The target is a TrbM/KikA/MpfK family conjugal transfer protein from Enterobacteriaceae.

Target sequence: PCKTLACMVAKSGGEFGSVGDSDCSGSIADFFNIGKKNKHGFLPKHTADARKEFLRECSGAEQNTAAVSRVISMFGRIRKD

Starting antibody Fv, numbered sequentially along each chain: VH: EVQLQQSGPVLVKPGASVKISCKASGYTFTDDNMHWVRQSNGKSLEWIGRIDPKDGETSYKHNFKDKASLTVDKSSSTAYMELHSLTSEDSAVYYCARFFISYWGQGTTLTVSS VL: QAVVTQESALTTSPGETVTLTCRSSTGAGPSLRIANWVQEKPDHLFTGLIAGTLFLIPGVPARFSGSLIGDKAALTITGAQTEDEAIYFCALLYSDYVVFGGGTKLTVL

Computed backbone of the complex, before any changes:
Amino acid sequence: PCKTLACMVAKSGGEFGSVGDSDCSGSIADFFNIGKKNKHGFLPKHTADARKEFLRECSGAEQNTAAVSRVISMFGRIRKD
Amino acid sequence: EVQLQQSGPVLVKPGASVKISCKASGYTFTDDNMHWVRQSNGKSLEWIGRIDPKDGETSYKHNFKDKASLTVDKSSSTAYMELHSLTSEDSAVYYCARFFISYWGQGTTLTVSS
Amino acid sequence: QAVVTQESALTTSPGETVTLTCRSSTGAGPSLRIANWVQEKPDHLFTGLIAGTLFLIPGVPARFSGSLIGDKAALTITGAQTEDEAIYFCALLYSDYVVFGGGTKLTVL
Repeated sequence: PCKTLACMVAKSGGEFGSVGDSDCSGSIADFFNIGKKNKHGFLPKHTADARKEFLRECSGAEQNTAAVSRVISMFGRIRKD
Repeated sequence: EVQLQQSGPVLVKPGASVKISCKASGYTFTDDNMHWVRQSNGKSLEWIGRIDPKDGETSYKHNFKDKASLTVDKSSSTAYMELHSLTSEDSAVYYCARFFISYWGQGTTLTVSS
Repeated sequence: QAVVTQESALTTSPGETVTLTCRSSTGAGPSLRIANWVQEKPDHLFTGLIAGTLFLIPGVPARFSGSLIGDKAALTITGAQTEDEAIYFCALLYSDYVVFGGGTKLTVL
């Protein structure tokens, strides 16, 4: 969770494409692989909540609360394609 | 709580090989790459390479490709760097580091002297 | 290979705000987005401060922060303290290699 948080924080900091492949690509994928849906389709709000809870498992999340909020605001509701 | 404990200082003659260990604790060893870095004469830092403990995949800086060999032992949560064909120019303090090169071992001093 | 440039030395005073910068010869490429800041104190004590350009390493004092300023990664110390006197390195993590800057010696008088 901490590695994913650090990578997603880096991604949120500007007009970023891929963050350095060797240390972040799997962690970025882990974030976007979290998704919630029901019989009616993708659930953006539930997905954002699940992603936020995953990031908050990192002990460093408390020191980076504004950055966590930014990551969820930018990426929390996005359906992975 | 996260700790990278390296093997002790080494004094060898030119031409020798040495193996430096880095024992990890306080996190899941296979979740993160292990980087190796050296500092010569208390000056600049040089990245040597990294290893993914999950599958042993390595990347090396070009000039260290024939100098260093990185391995891991998952059962002991230990990363290793073997250095070959040592010369006095290889005398330095060698470090392992993880989490974007943020958590560092205490360093291993290598002295290559005739 | 890319060259990473940092100020060689900076001087500040306790309580002042100081900003250290890190620039890649290749400009504001993807690697600048994963700039990492490391502090070296006497007797080879290395401590990570910022990962991924913006992420504060747990336990690091809140006076440290990371940012992007134009084509540079930046480390800002808001309210410098005497114990912040150290050498600060940035490392840019490219996809298959890492490059360190030459380090900035920060003096706090």

Every structure described here, and every gain, loss or lack of effect, is computed rather than measured.

The first mutant, light P30F + R33K, ranks about level with the starting design. Light P30 lightly touches target S18, whereas phenylalanine finds no steady partner. Light R33 grazes target A10, E15 and S18, and lysine keeps the positive charge but reaches only E15. Such faint contacts probably leave little to lose. The starting sequence remains the working design, the best so far and the basis for the next mutant.

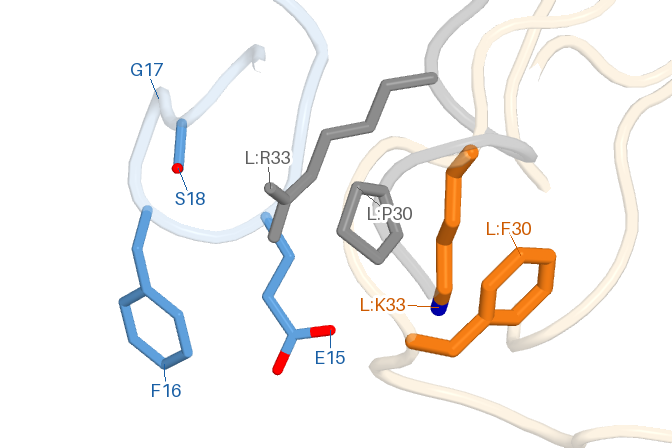
Light P30F + R33K beside target E15, F16, G17 and S18, with old side chains gray, new ones orange and target residues blue. These views use one predicted model apiece and draw its polar contacts as dashes; some don't hold up in repeat predictions, and the text doesn't count them.

Light Y94T is computed to be neutral. The tyrosine has no steady contact with the target, and the smaller threonine only brushes target D21 and S22. The ring appears dispensable, but the replacement is not kept.

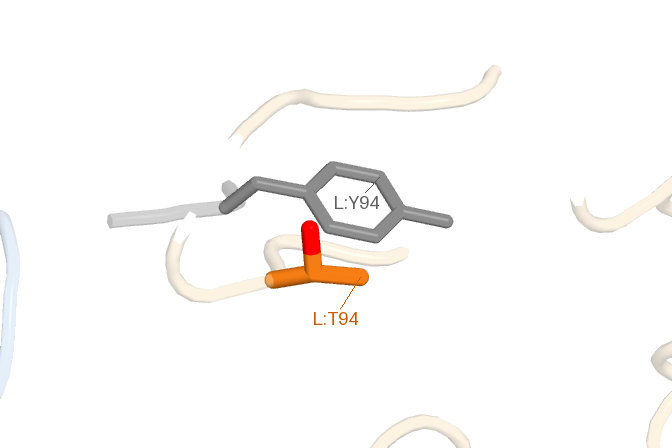
Light Y94T, with no target residue near enough to be drawn.

Light L56I + S95D leaves predicted binding about unchanged. Light 56 retains its backbone hydrogen bond to target N64, as might be expected when one aliphatic side chain replaces another. Light S95 skims target D21 and S22, and aspartate adds only a faint touch on G20.

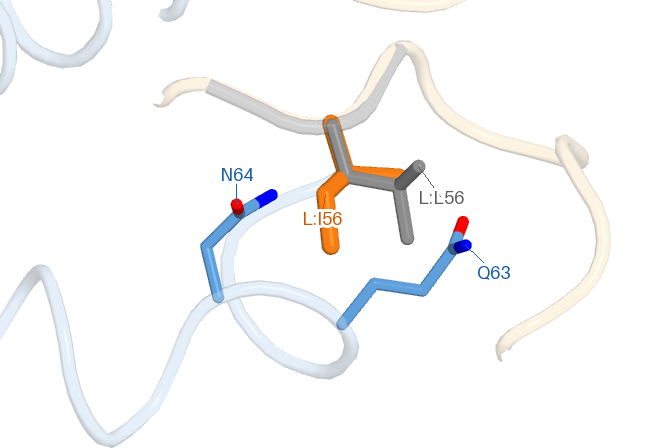
Light L56I beside target Q63 and N64.

With light G52S, the ranking hardly moves. Glycine just reaches target A10, while serine also comes within touching distance of A6 and C7. There seems to be room for a small side chain against this helix, though it makes no firm contact.

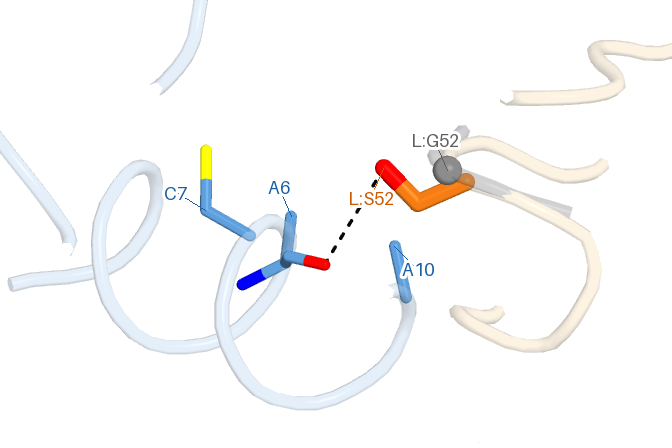
Light G52S facing target A6, C7 and A10.

Heavy N33E is predicted to impair binding. The asparagine hydrogen-bonds to target D23 and the backbone of S22. Glutamate still bonds to target S22, but presses a negative charge against D23, and the hydrogen bond from heavy H35 to D23 disappears. Exchanging a hydrogen-bond donor for a repelling carboxylate is the likely cause, and the asparagine stays.

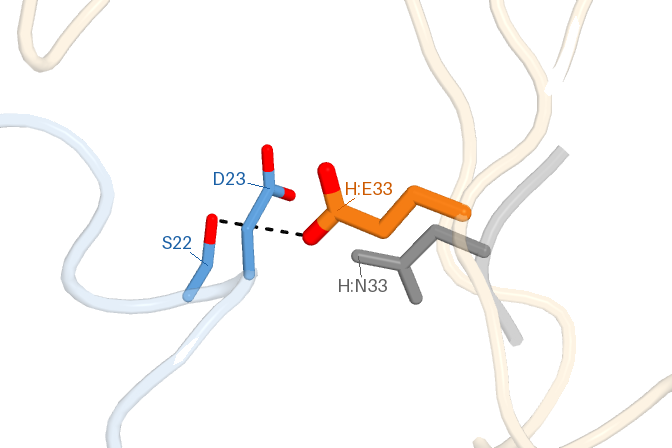
Heavy N33E beside target S22 and D23.

Heavy D31N + light L56F underperforms in silico. Heavy 31 goes from a slight touch on target K3 to a backbone hydrogen bond with it. Light 56 keeps its backbone bond to target N64 and now also lays a ring against that residue, but light V60 loses its backbone bond to target Q63. The bulkier ring may disturb this stretch of the light chain, although neither replacement is tested alone.

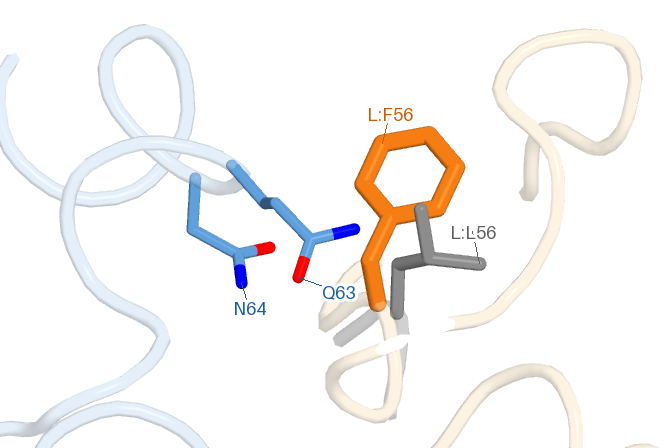
Light L56F next to target Q63 and N64.

Heavy F100M + light R33N is predicted to improve binding. Heavy F100 rests against target K3, A6, C7, D23 and C24, whereas methionine packs only against C24. Light 33 stays at the margin, trading faint contacts with target A10, E15 and S18 for others with A10, G13, G14 and E15. The contacts do not explain the gain. A flexible methionine might fit more easily, or losing the arginine might help. Both replacements enter the working design.

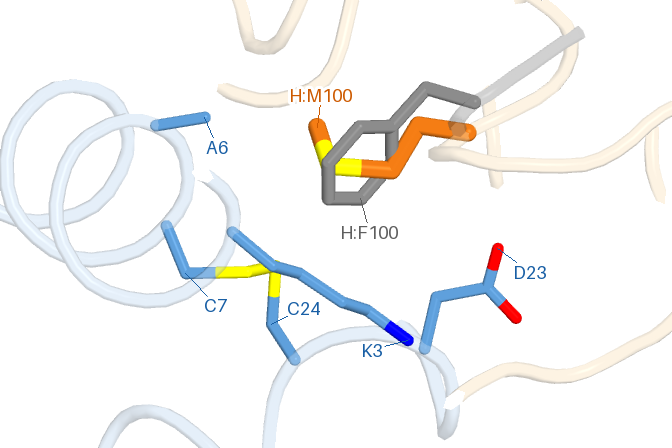
Heavy F100M among target K3, A6, C7, D23 and C24.

Heavy F99W + light L93S ranks alongside the new working design and is set aside. At heavy 99, tryptophan keeps the packing against target C2 and K3 but loses A6. At light 93, serine gives up leucine's packing against target D21 and D23, merely grazing D21. Elsewhere, heavy M100 gains target C7, and light F55 gains target C2 and C58, so gains and losses may cancel.

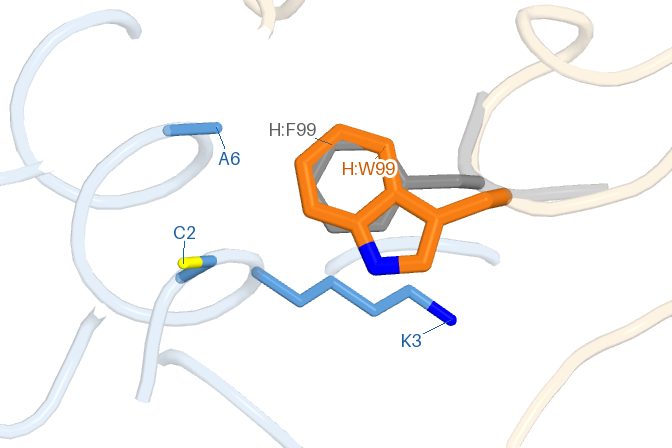
Heavy F99W near target C2, K3 and A6.

By the model, light L56F + S95E is less likely to bind. Light L56 now leans on target Q63, and phenylalanine loses that contact while keeping the backbone bond to N64. Light S95 shares a backbone-to-backbone hydrogen bond with target G20, which glutamate exchanges for loose contacts with S18, G20, D21 and S22. Either loss could matter, and the mutant is dropped.

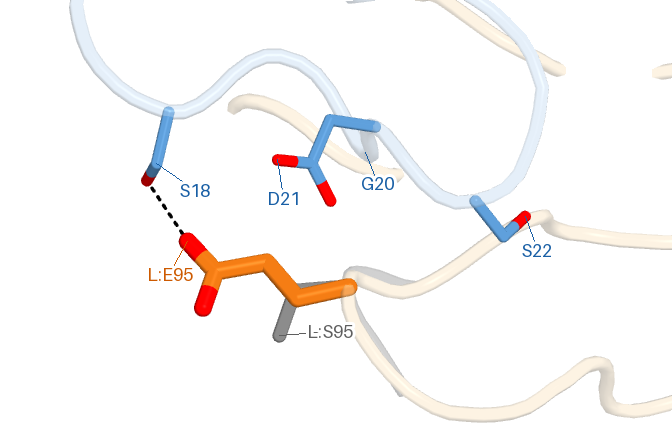
Light S95E beside target S18, G20, D21 and S22.

Heavy M100F + light F55V is computed to be unfavorable. Restoring phenylalanine at heavy 100 restores its broad packing, from target K3, A6 and C7 across to D23 and C24. Valine at light 55 still meets target L5 and A6 but no longer covers N64. Light P58 shifts from target G60 to C2, light G59 loses its backbone bond to target Q63, and heavy F99 loses target A6. The ring at light 55 may help seat its loop, though the reversal at heavy 100 could also account for the decline.

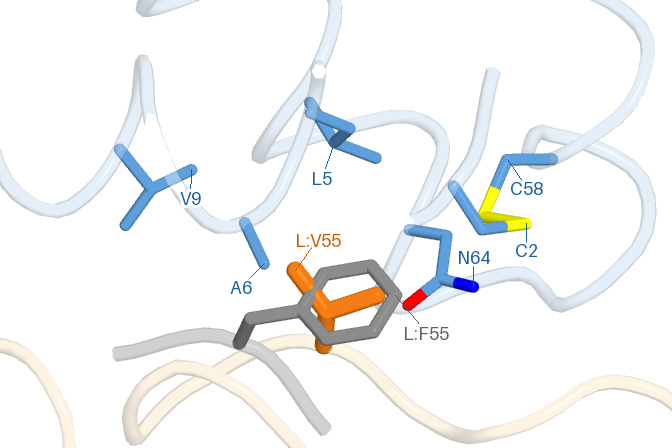
Light F55V with target C2, L5, A6, V9, C58 and N64.

Light G52I + S95K ranks far lower than the working design. Where light G52 only skims target A6, V9 and A10, isoleucine presses on A6, C7 and A10. Lysine at light 95 loses the backbone bond to target G20. Heavy F99 also comes away from target A6, and light L93 from target D23. A branched side chain at light 52 may act as a wedge, making its own contacts at its neighbors' expense.

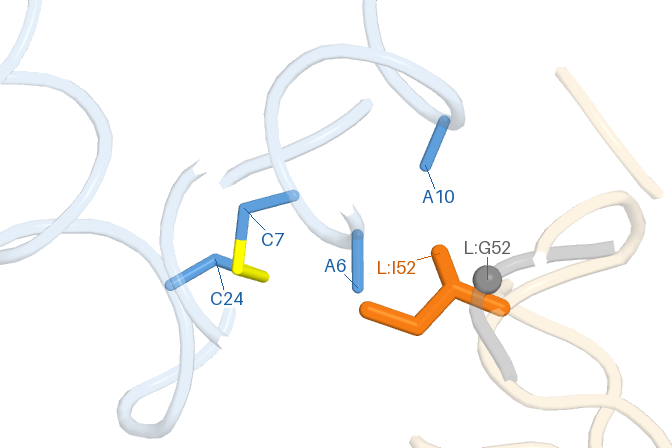
Light G52I facing target A6, C7, A10 and C24.

Light L93W outperforms the working design in silico. Leucine lies against target D21 and D23, while the larger tryptophan spans V19, G20 and D23. Heavy W47, a framework residue, now also meets target V19, and light S95 gains backbone hydrogen bonding with target S18. The broad indole ring plausibly gives this stretch of the target a better surface to settle on. As the only change, this replacement can take the credit, and it is carried forward.

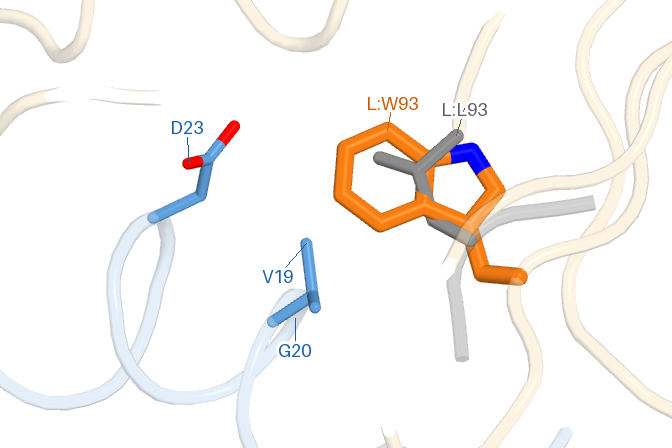
Light L93W with target V19, G20 and D23, the old binder overlaid on the new pose.

Light I57V + Y97R is predicted to impair binding severely. Light 57 only grazes target Q63 with either side chain. Light Y97 has a slight contact with target V19, and arginine has no steady one. The larger changes are indirect: target V19 loses heavy W47 and gains light I34, while target S22 loses hydrogen bonds from heavy N33 and R50. A long, charged side chain near the hydrophobic valine may unsettle this region, but its effect is not isolated.

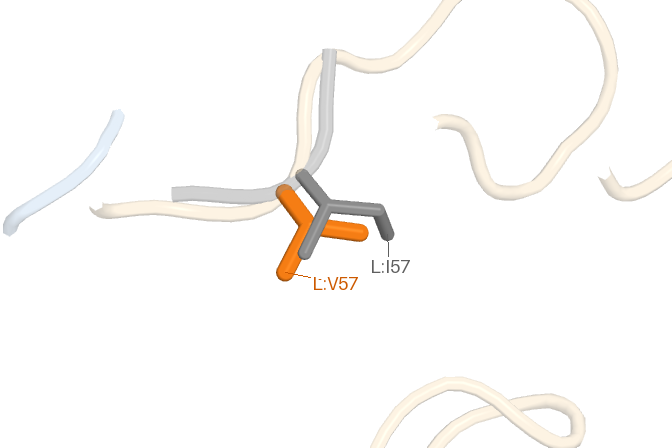
Light I57V, with no target residue close enough to show.

Heavy D31N + light G52L is computed to be strongly unfavorable. Heavy 31 remains in faint contact with target K3. Leucine at light 52 pushes against target A6, C7 and A10, where glycine scarcely touches the helix. Meanwhile heavy D32, F99 and M100 lose their packing against target K3, A6 and C24, respectively. This echoes the isoleucine mutant: both carry a second replacement, but together they suggest a space that admits serine and is crowded by larger aliphatic groups.

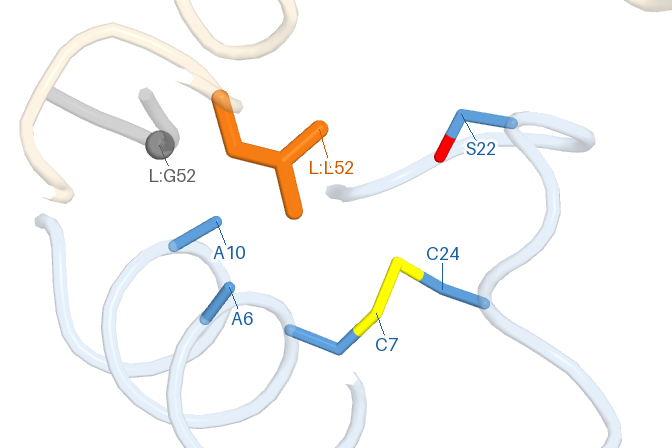
Light G52L among target A6, C7, A10, S22 and C24.

Light Y94T + Y97S is more likely to bind, by the model. Threonine at light 94 brushes target G17 and S18, where tyrosine has no steady contact, and light 97 stays in slight contact with target V19. Light I34 gains a backbone-to-backbone hydrogen bond with target E15. Against that, heavy D32 loses packing with target K3, and heavy N33 loses packing with target D23 and its bond to the S22 backbone.

Removing the rings may let the light-chain loops settle differently, but the contacts give no clear explanation. Light Y94T alone is neutral on the starting design, which hints at a role for Y97S or the combination without proving it. Both join the working design.

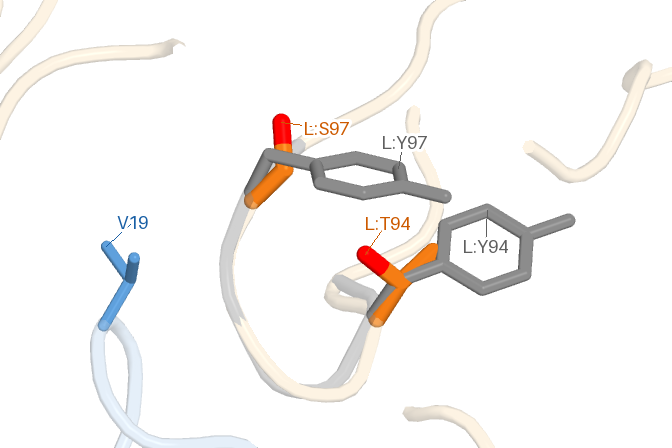
Light Y94T + Y97S with target V19.

Heavy H35W + light W93L underperforms by a wide margin in silico. Heavy H35 hydrogen-bonds to target D23, and tryptophan replaces that bond with packing against V19 and D23. Leucine at light 93 keeps target V19 but gives up G20 and D23. Despite some new contacts elsewhere, heavy W47 loses target V19, light L32 loses its backbone bond with target E15, and heavy D32 ends up near the like-charged target D23. Both replacements probably contribute, since one removes a polar partner of the aspartate and the other undoes a predicted gain.

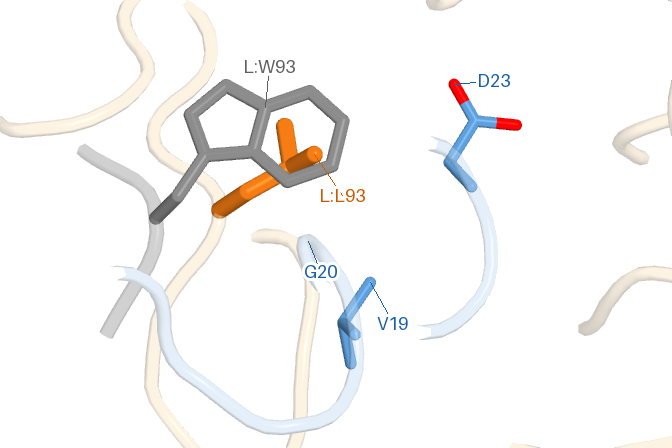
Light W93L beside target V19, G20 and D23.

Heavy R50S + light L32Y makes no clear difference to predicted binding and is not kept. Serine at heavy 50 loses arginine's hydrogen bond to target S22 and only grazes V19. Tyrosine at light 32 sits loosely by target G14 and E15, and both it and light I34 lose their backbone bonds with E15. Heavy N33 trades its hydrogen bond to target D23 for packing there and a bond to the S22 backbone, while heavy D32 approaches D23. The contacts do not show why these losses are tolerated.

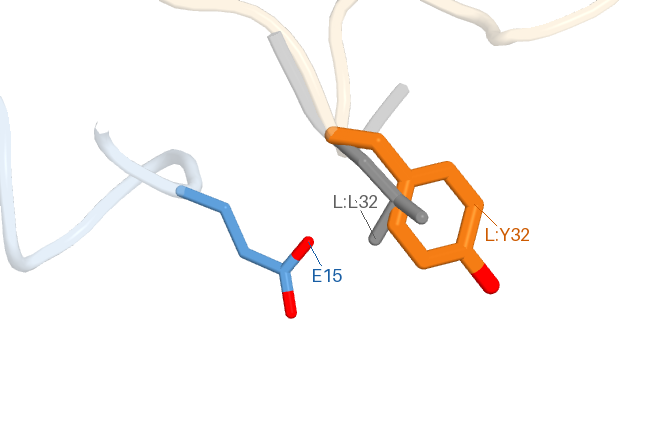
Light L32Y next to target E15.

The best design overall is the last working design, heavy F100M + light R33N + L93W + Y94T + Y97S. It ranks far higher than the start, and its interface is predicted with confidence.

Final sequence: VH: EVQLQQSGPVLVKPGASVKISCKASGYTFTDDNMHWVRQSNGKSLEWIGRIDPKDGETSYKHNFKDKASLTVDKSSSTAYMELHSLTSEDSAVYYCARFMISYWGQGTTLTVSS VL: QAVVTQESALTTSPGETVTLTCRSSTGAGPSLNIANWVQEKPDHLFTGLIAGTLFLIPGVPARFSGSLIGDKAALTITGAQTEDEAIYFCALWTSDSVVFGGGTKLTVL

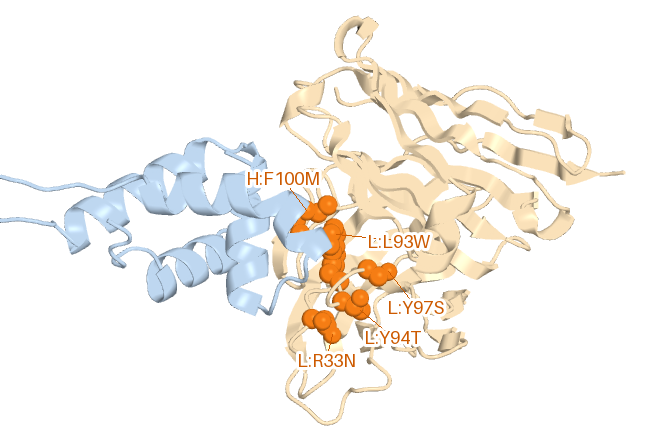
The final complex, with the target pale blue, the binder pale orange and side chains that differ from the start as orange spheres.

Against this target, the predictions favor hydrogen-bond donors beside a broad aromatic surface. Heavy N33 and H35 supply the polar partners for target S22 and D23, with heavy R50 contributing but apparently replaceable. Next to them, light W93 covers target V19, G20 and D23, and heavy W47 also meets V19. Tryptophan at light 93 is the most clearly supported choice, and small polar residues at light 94 and 97 are favored as a pair.

Along the target helix from C2 to A10, the favored design offers an acid, heavy D32, for a salt bridge with K3, and hydrophobic side chains: aromatic rings at heavy 99 and light 55, and methionine at heavy 100, which is favored together with asparagine at light 33. Backbone hydrogen bonds complete the interface, from light L56, G59 and V60 to target Q63 and N64, from light S95 to target S18 and, seemingly less essential, from light L32 and I34 to target E15.

The predictions argue against a negative charge beside target D23 and against bulk at light 52, where glycine or serine fits. With less certainty, since the replacements come in pairs, they also disfavor tryptophan at heavy 35, valine at light 55, phenylalanine at light 56, and long charged side chains at light 95 or 97. Added packing appears to help when it leaves the surrounding interface well seated.